Substitutions in a nanobody against ribosomal protein bL21

The surface this nanobody covers on bL21, a protein of the bacterial large ribosomal subunit, is made of short stretches of strand and their neighbouring loops. It combines a strand and turn near the N terminus with a mostly hydrophobic patch from further along the chain. All structures and outcomes here are computed, so every statement about binding is a prediction from a model of the interface.

Target sequence: MFAIIAASGKQFRVTEGDRIVVDRIAEEVGKTVRLDSVLLLGGGDEPLVGKPFVAGAAVEALVLGHRAGDKVVVFKYKPKSRYRRKYGQRPRLTELKISAIREPGARQDEE

Starting nanobody: EVQLVESGGGLVQAGGSLRLSCVASGITSSDYAYAWYRQPPGNERDWVATITDFFISLADSVKGRFTVSRDNAKNTLYLQMNSLEPEDTATYYCWDIFSRIWGQGTLVTVSS

Predicted starting complex, target first:
């Protein structure tokens, strides 16, 4: 089973065990988060296709870590002055590991 | 700011064809995810189609008659509507899934 999800203005095609990188989220390392913007669930006989989201579906993910990404450099097309410097920031990112993909109406108790 | 502008609506006879366009501006993502909706007179908006980098999907009621496509160079989304029926009469909207922004809508009227 795989899911296509929308997160951080991007799409991810994920299966259980995959790792993805998203914009920084508030949850601490070791917490599980629920991503409910599921566009499609596939890998079975018939895909569940969202309208545009698959209602009741979710992807659970484990927060593996937070980090700064690569430096994002802002370029000017025509510098106004030679003393202007390039400047940028490192985006704040979170690495997630997909721990489960939940179908609509499927609830799994602590078991 | 994301802005979406639909066009191409009008009056058409049953069995005819029409192509709607949705021009997107203010886009900051290299990926795209859009939906077409329609709102028949006096009714709620109904989902019609989804188009993303990964897939295209259409509502059962329009499969085989409608197609969705995108021109990346123009940031324009298309809805090709063939074999139109009076039940297809509605205001058609495009929707940006990432930003959750709606367009203004374009009216399609299908006469018998």

Numbering runs sequentially along each chain, without an antibody numbering scheme. Each step is made on the current lead, initially the starting nanobody, and is compared with it.

In the first step, glutamine in place of the binder's Phe98 lowers predicted binding. This CDR3 ring lies against the target's Ala6, Gly9, Lys10 and Gln11. Glutamine still touches Gly9 and hydrogen bonds to the Lys10 backbone, but gives up the rest. The binder's Asp31 and Asp53 gain contacts, while its Thr52 stops packing against the target's Gln11. The new polar bonds apparently cannot repay the loss of a broad, flat surface, and phenylalanine stays.

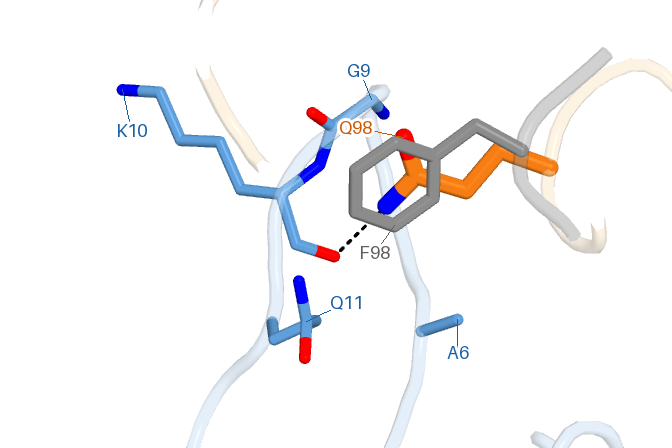
Glutamine in place of Phe98 beside the target's Ala6, Gly9, Lys10 and Gln11, with the old side chain gray, the new one orange and target residues blue. Only one of the repeated predictions is pictured each time, with dashes for its possible hydrogen bonds; some don't hold up in repeat predictions, and the text doesn't count them.

Alanine in place of the binder's Ser57 appears to be neutral in the model. This CDR2 serine rests against the target's Val49, which alanine only grazes. The hydroxyl seems to contribute little, and the current lead is unchanged.

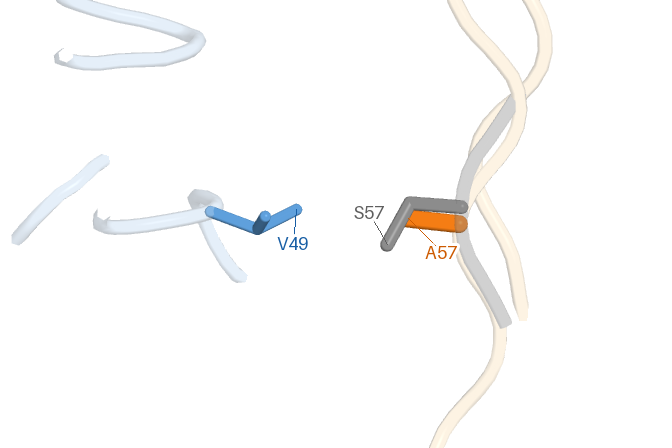
Alanine in place of Ser57, near the target's Val49.

With isoleucine in place of Phe98, the binder loses a great deal of predicted affinity. The model finds no reliable way to seat it, so there are no new contacts to inspect. Isoleucine is hydrophobic but branches near the backbone, and probably cannot reproduce the ring's spread over the target's Ala6 and Gly9 through Gln11. It is dropped.

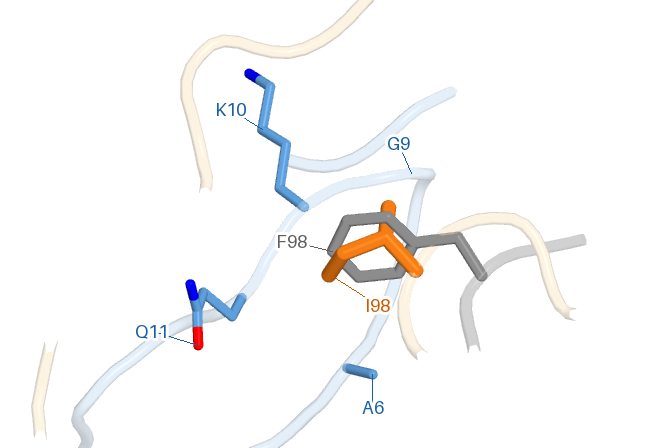
Isoleucine in place of Phe98, with the target's Ala6, Gly9, Lys10 and Gln11.

Threonine in place of Ser57 keeps predicted binding about steady. It preserves the contact with the target's Val49, which the binder's Phe55 now reaches too. There is evidently room for an extra methyl group but little reward for it, so serine remains.

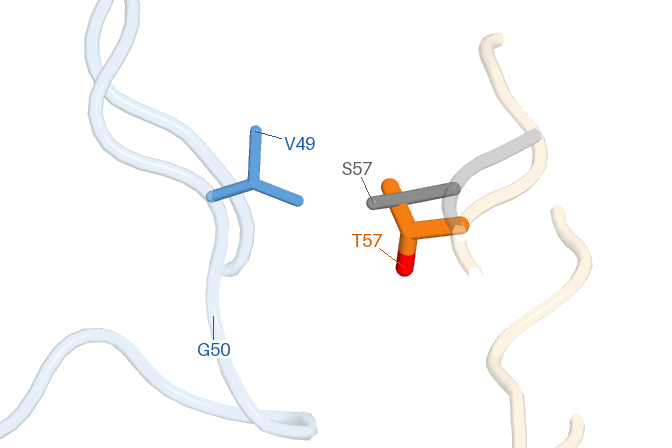
Threonine in place of Ser57, beside the target's Val49 and Gly50.

Leucine in place of the binder's Tyr32, together with valine in place of its Trp95, appears to compromise modelled binding severely. No dependable pose emerges. Tyr32 bonds to the target's Gln11 through its backbone, which leucine could in principle also do, while Trp95 covers the target's Pro52 and Phe53. Shrinking that large ring is a plausible cause, but the two effects cannot be separated and neither substitution is kept.

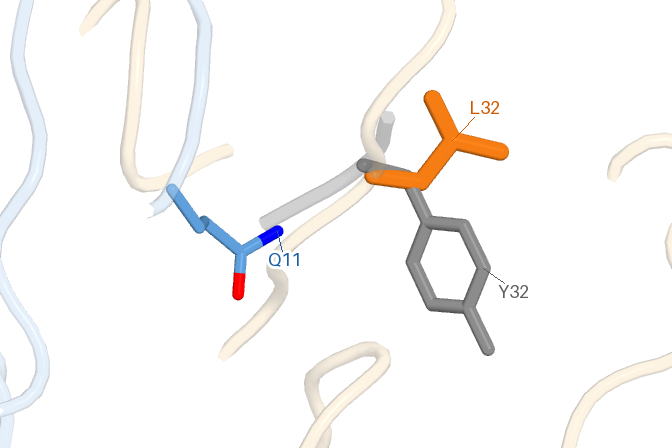
Leucine in place of Tyr32, with the target's Gln11.

The variant with aspartate in place of the binder's Phe55 loses predicted affinity heavily and cannot be placed with confidence. Phe55 sits among the target's Ile4, Leu39 and Leu40. A carboxylate there would have to shed water with no obvious partner for its charge, which likely explains the result. The ring stays.

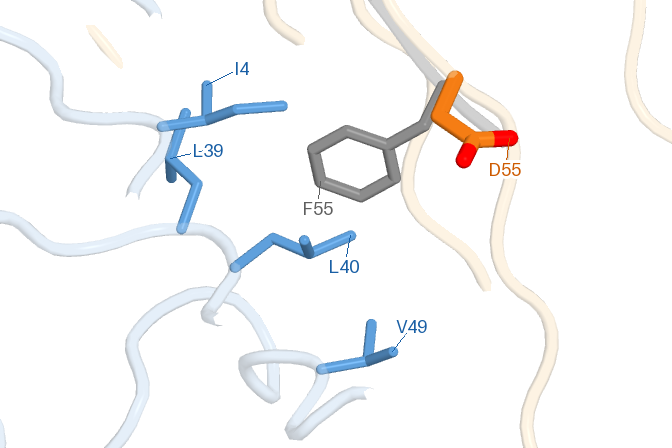
Aspartate in place of Phe55, laid onto the earlier design's pose near the target's Ile4, Leu39, Leu40 and Val49.

Arginine in place of Phe55 plus methionine in place of the binder's Ile97 lowers predicted binding sharply, again without a credible pose. Arginine brings the opposite charge to the same oily patch. Methionine swaps a compact side chain, resting against the target's Leu39, Pro52 and Phe53, for a more flexible one. Trouble with charge would fit the aspartate result, though methionine may contribute. Both are discarded.

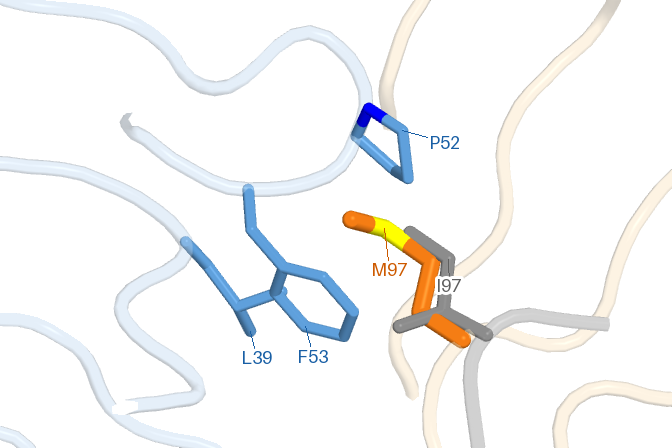
Methionine in place of Ile97, with the target's Leu39, Pro52 and Phe53.

Leucine in place of the binder's Phe54, with glycine in place of Ser57, appears to boost binding in the model. Leucine keeps the ring's contacts with the target's Ile4 and Gln11 but lets go of Arg13, and glycine scarcely meets Val49. The binder's Asp53 gains a hydrogen bond to Gln11 as Tyr32 loses its backbone bond there. CDR2 may settle better with smaller residues, but the contacts do not show which substitution helps. This pair becomes the current lead.

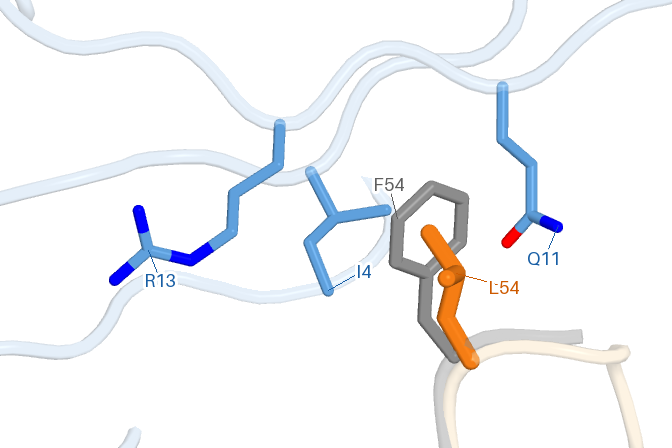
Leucine in place of Phe54, beside the target's Ile4, Gln11 and Arg13.

With leucine in place of Gly57 and threonine in place of the binder's Arg100, the nanobody loses much of its predicted affinity and has no trustworthy pose. Leucine is bulkier than anything tolerated so far beside the target's Val49. Threonine removes the long arginine side chain that leans on the target's Phe53. Either could be responsible, and the current lead stands.

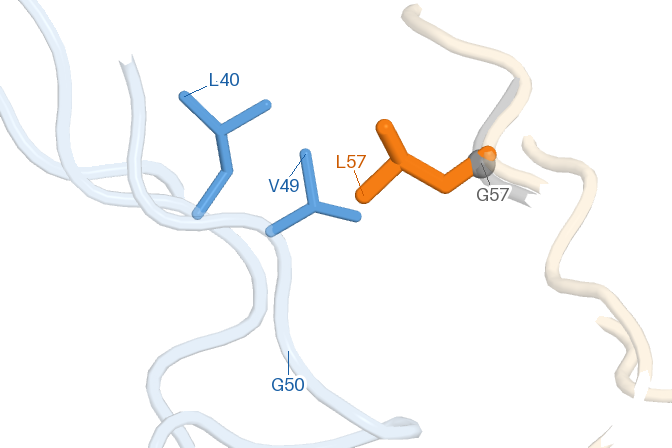
Leucine in place of Gly57, laid onto the earlier design's pose near the target's Leu40, Val49 and Gly50.

Phenylalanine in place of Leu54, combined with leucine in place of Gly57, lowers predicted binding steeply. The model cannot settle on a complex. This variant differs from the starting nanobody only at position 57, and that design does dock, so the leucine there is implicated. It may crowd the area around the target's Val49 or distort the binder's own backbone. The pair is set aside.

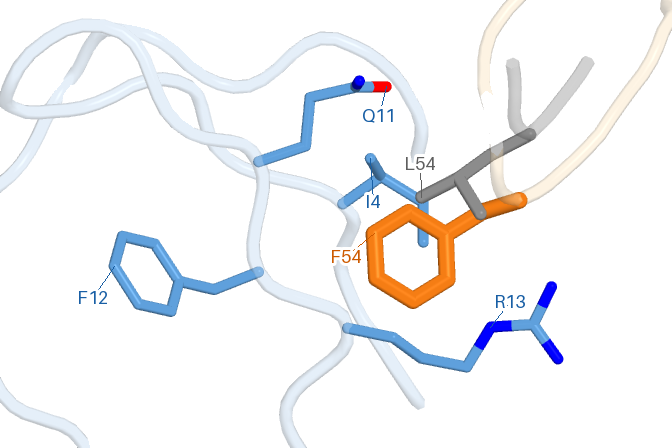
Phenylalanine in place of Leu54, with the target's Ile4, Gln11, Phe12 and Arg13.

Methionine in place of Arg100, on its own, appears to compromise modelled binding badly, leaving no convincing pose. Methionine could mimic the arginine's hydrocarbon stem against the target's Phe53, but it lacks the charged guanidinium group, which can interact with aromatic rings and donate hydrogen bonds. That group probably matters, either at the interface or in shaping CDR3. Arginine is retained.

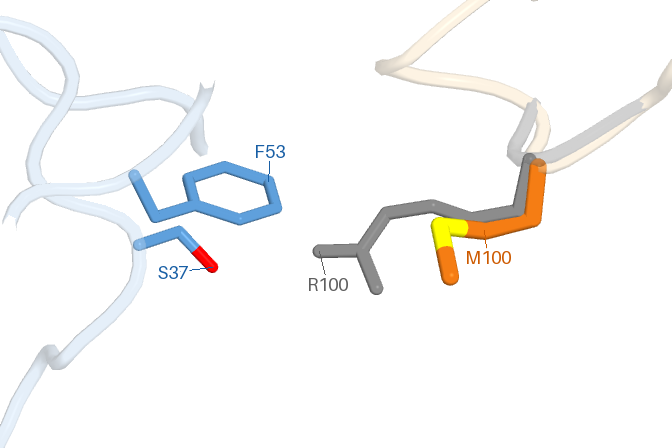
Methionine in place of Arg100, laid onto the earlier design's pose beside the target's Ser37 and Phe53.

The variant with valine in place of Ile97 and glutamine in place of Phe98 loses a large amount of predicted affinity. Valine leaves the target's Leu39 and Phe53 and merely brushes Ala6, while glutamine holds on to Gly9 alone. The binder's Thr52 and Asp53 also lose their hydrogen bonds to the target's Gln11. Trimming two neighbouring CDR3 residues seems to loosen CDR2 as well, and neither is carried forward.

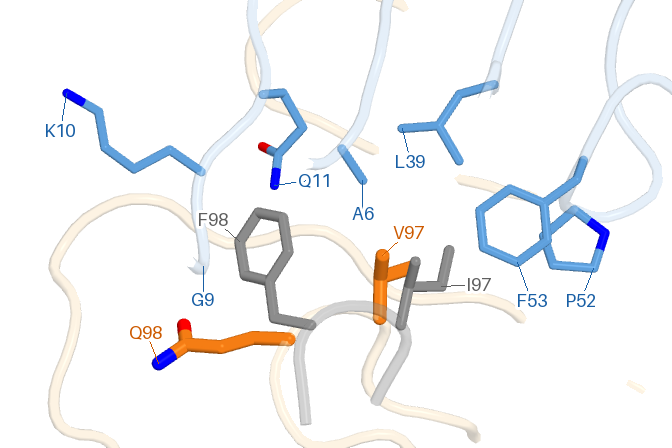
Valine in place of Ile97 and glutamine in place of Phe98, with the target's Ala6, Gly9, Lys10, Gln11, Leu39, Pro52 and Phe53.

Serine in place of Phe98 and tryptophan in place of Arg100 together lower predicted binding drastically, with no reliable placement. Serine is too small to cover the target's turn around Gly9, and tryptophan offers the target's Phe53 a ring but no charge. Both positions have already proved sensitive alone, so the blame may be shared. The current lead is unchanged.

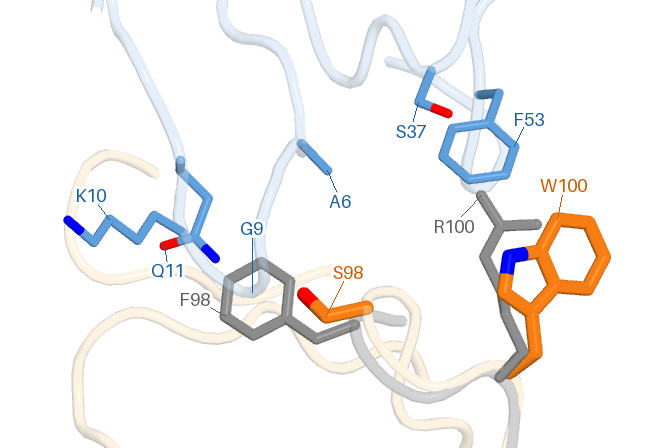
Serine in place of Phe98 and tryptophan in place of Arg100, with the target's Ala6, Gly9, Lys10, Gln11, Ser37 and Phe53.

Isoleucine in place of Leu54, with phenylalanine in place of Arg100, appears to compromise binding greatly in the model, which yields no firm pose. Isoleucine shifts the branch point of the side chain facing the target's Ile4 and Gln11. Since losing the arginine could account for the result by itself, this says little about isoleucine. Both are dropped.

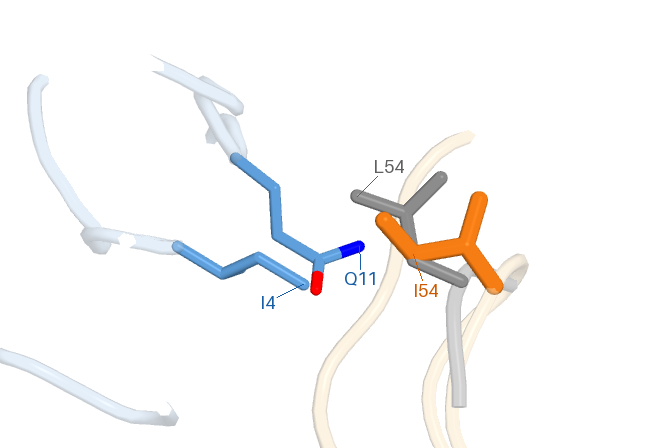
Isoleucine in place of Leu54, laid onto the earlier design's pose near the target's Ile4 and Gln11.

With valine in place of the binder's Ser29 and tryptophan in place of Phe98, the design loses predicted affinity by a wide margin and fails to dock convincingly. Valine has no hydroxyl to continue the serine's hydrogen bond to the backbone of the target's Gly9. Tryptophan remains aromatic but may be too large for the same turn. Their effects are unresolved, and neither is adopted.

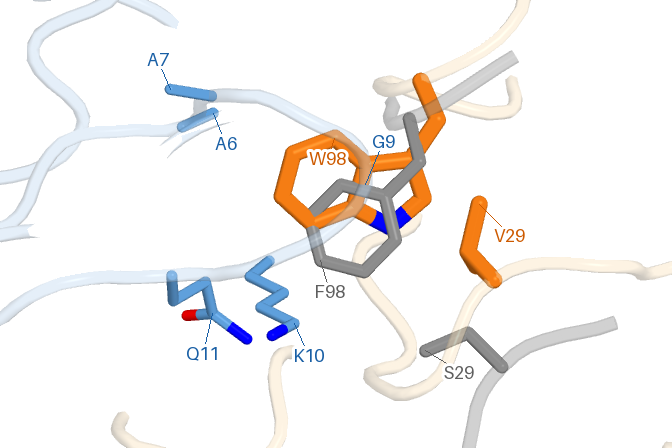
Valine in place of Ser29 and tryptophan in place of Phe98, with the target's Ala6, Ala7, Gly9, Lys10 and Gln11.

Tyrosine in place of Phe55 and leucine in place of Phe98 lower predicted binding. Tyrosine keeps the contacts with the target's Ile4, Leu39 and Leu40 and adds a hydrogen bond to the Leu39 backbone. Leucine reaches Gly9 and Lys10 but misses Ala6 and Gln11. The binder's Tyr32 and Ala33 pick up contacts with Gln11, while its Ser29 loses the bond to Gly9. The losses around the turn seem the likelier cause, though tyrosine is never tested alone. The pair is not kept.

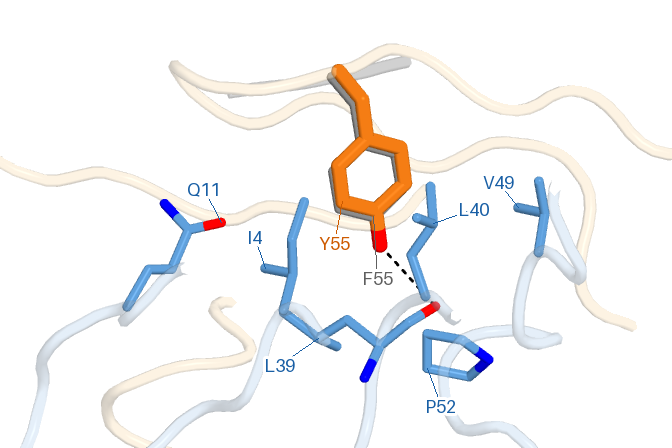
Tyrosine in place of Phe55, with the target's Ile4, Gln11, Leu39, Leu40, Val49 and Pro52.

Serine in place of the binder's Asp53 appears to boost modelled binding. Like aspartate, it hydrogen bonds to the target's Gln11. The binder's Asp31 now bonds to Gln11 too, and its Phe55 extends to the target's Val49. A small neutral hydroxyl probably supplies the bond at a lower cost in lost water than a carboxylate does. Serine joins the current lead.

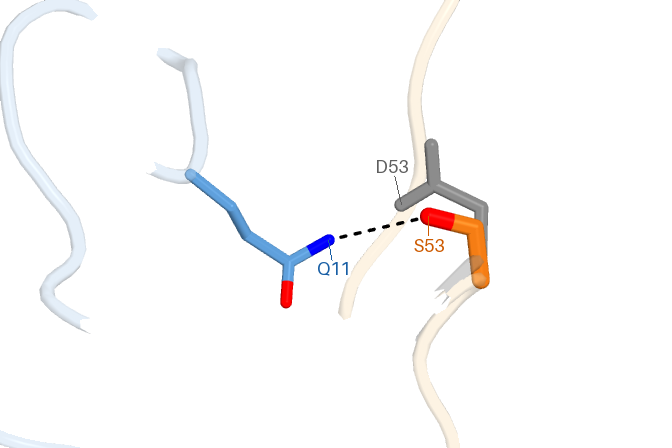
Serine in place of Asp53, next to the target's Gln11.

The variant with glutamine in place of Tyr32 and threonine in place of Ile97 loses predicted affinity substantially. Position 32 makes only glancing contact with the target's Gln11 before and after. Threonine keeps the target's Phe53 and trades Leu39 for Pro52. The binder's Tyr37 and Trp47 come away from Pro52, and its Trp95 from Phe53, although Trp47 gains Val49. A smaller, polar residue at 97 may unsettle this hydrophobic cluster, but a role for the missing tyrosine cannot be excluded. Both substitutions are left behind.

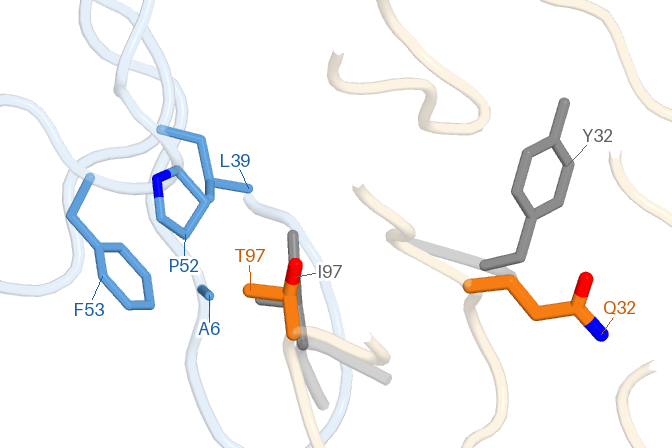
Glutamine in place of Tyr32 and threonine in place of Ile97, with the target's Ala6, Leu39, Pro52 and Phe53.

Isoleucine in place of Phe98, now on the lead with the altered CDR2, lowers predicted binding sharply. As before, no believable pose is found. The gains elsewhere apparently do not make up for taking the ring away from the target's Ala6, Gly9, Lys10 and Gln11, so Phe98 stays.

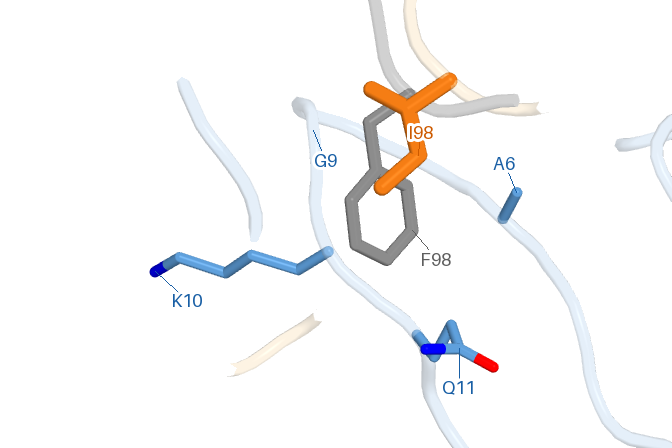
Isoleucine in place of Phe98, beside the target's Ala6, Gly9, Lys10 and Gln11.

The best design overall carries Ser53, Leu54 and Gly57, all in or beside CDR2. It is predicted to bind far better than the starting nanobody, and its interface is modelled with confidence.

Final nanobody: EVQLVESGGGLVQAGGSLRLSCVASGITSSDYAYAWYRQPPGNERDWVATITSLFIGLADSVKGRFTVSRDNAKNTLYLQMNSLEPEDTATYYCWDIFSRIWGQGTLVTVSS

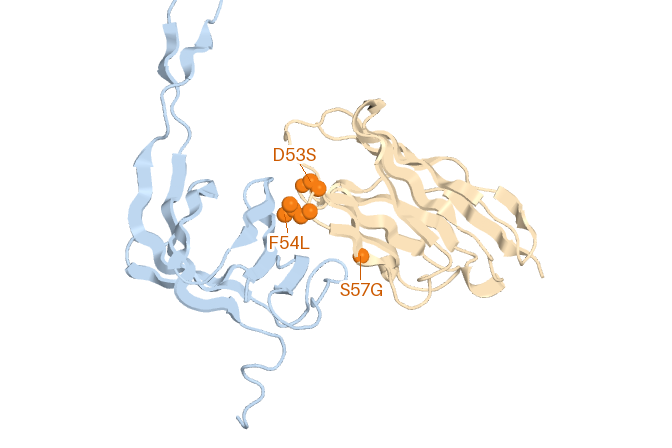
The whole final complex, with the target pale blue, the binder pale orange and the side chains that differ from the start as orange spheres.

For this target, the predictions favor hydrophobic coverage alongside a cluster of hydrogen bonds. The binder's Phe98 spans the target's Ala6 and Gly9 through Gln11, and every design that replaces it fares worse. The binder's Phe55 covers Ile4, Leu39, Leu40 and Val49, while its Trp95 and Ile97, with framework Tyr37 and Trp47, cover Leu39 and the loop from Lys51 to Phe53. Its Arg100 lies against the target's Phe53 and, in the final model, hydrogen bonds to Ser37.

On the polar side, the target's Gln11 takes hydrogen bonds from the binder's Asp31, Thr52 and Ser53, and the Gly9 backbone takes one from Ser29. The models prefer serine to aspartate at binder position 53 and favor leucine at 54 paired with glycine at 57. They argue against charge at 55, a residue as bulky as leucine at 57, and giving up Phe98 or Arg100. Shrinking Trp95 or Ile97 also looks risky, although that evidence comes only from paired substitutions.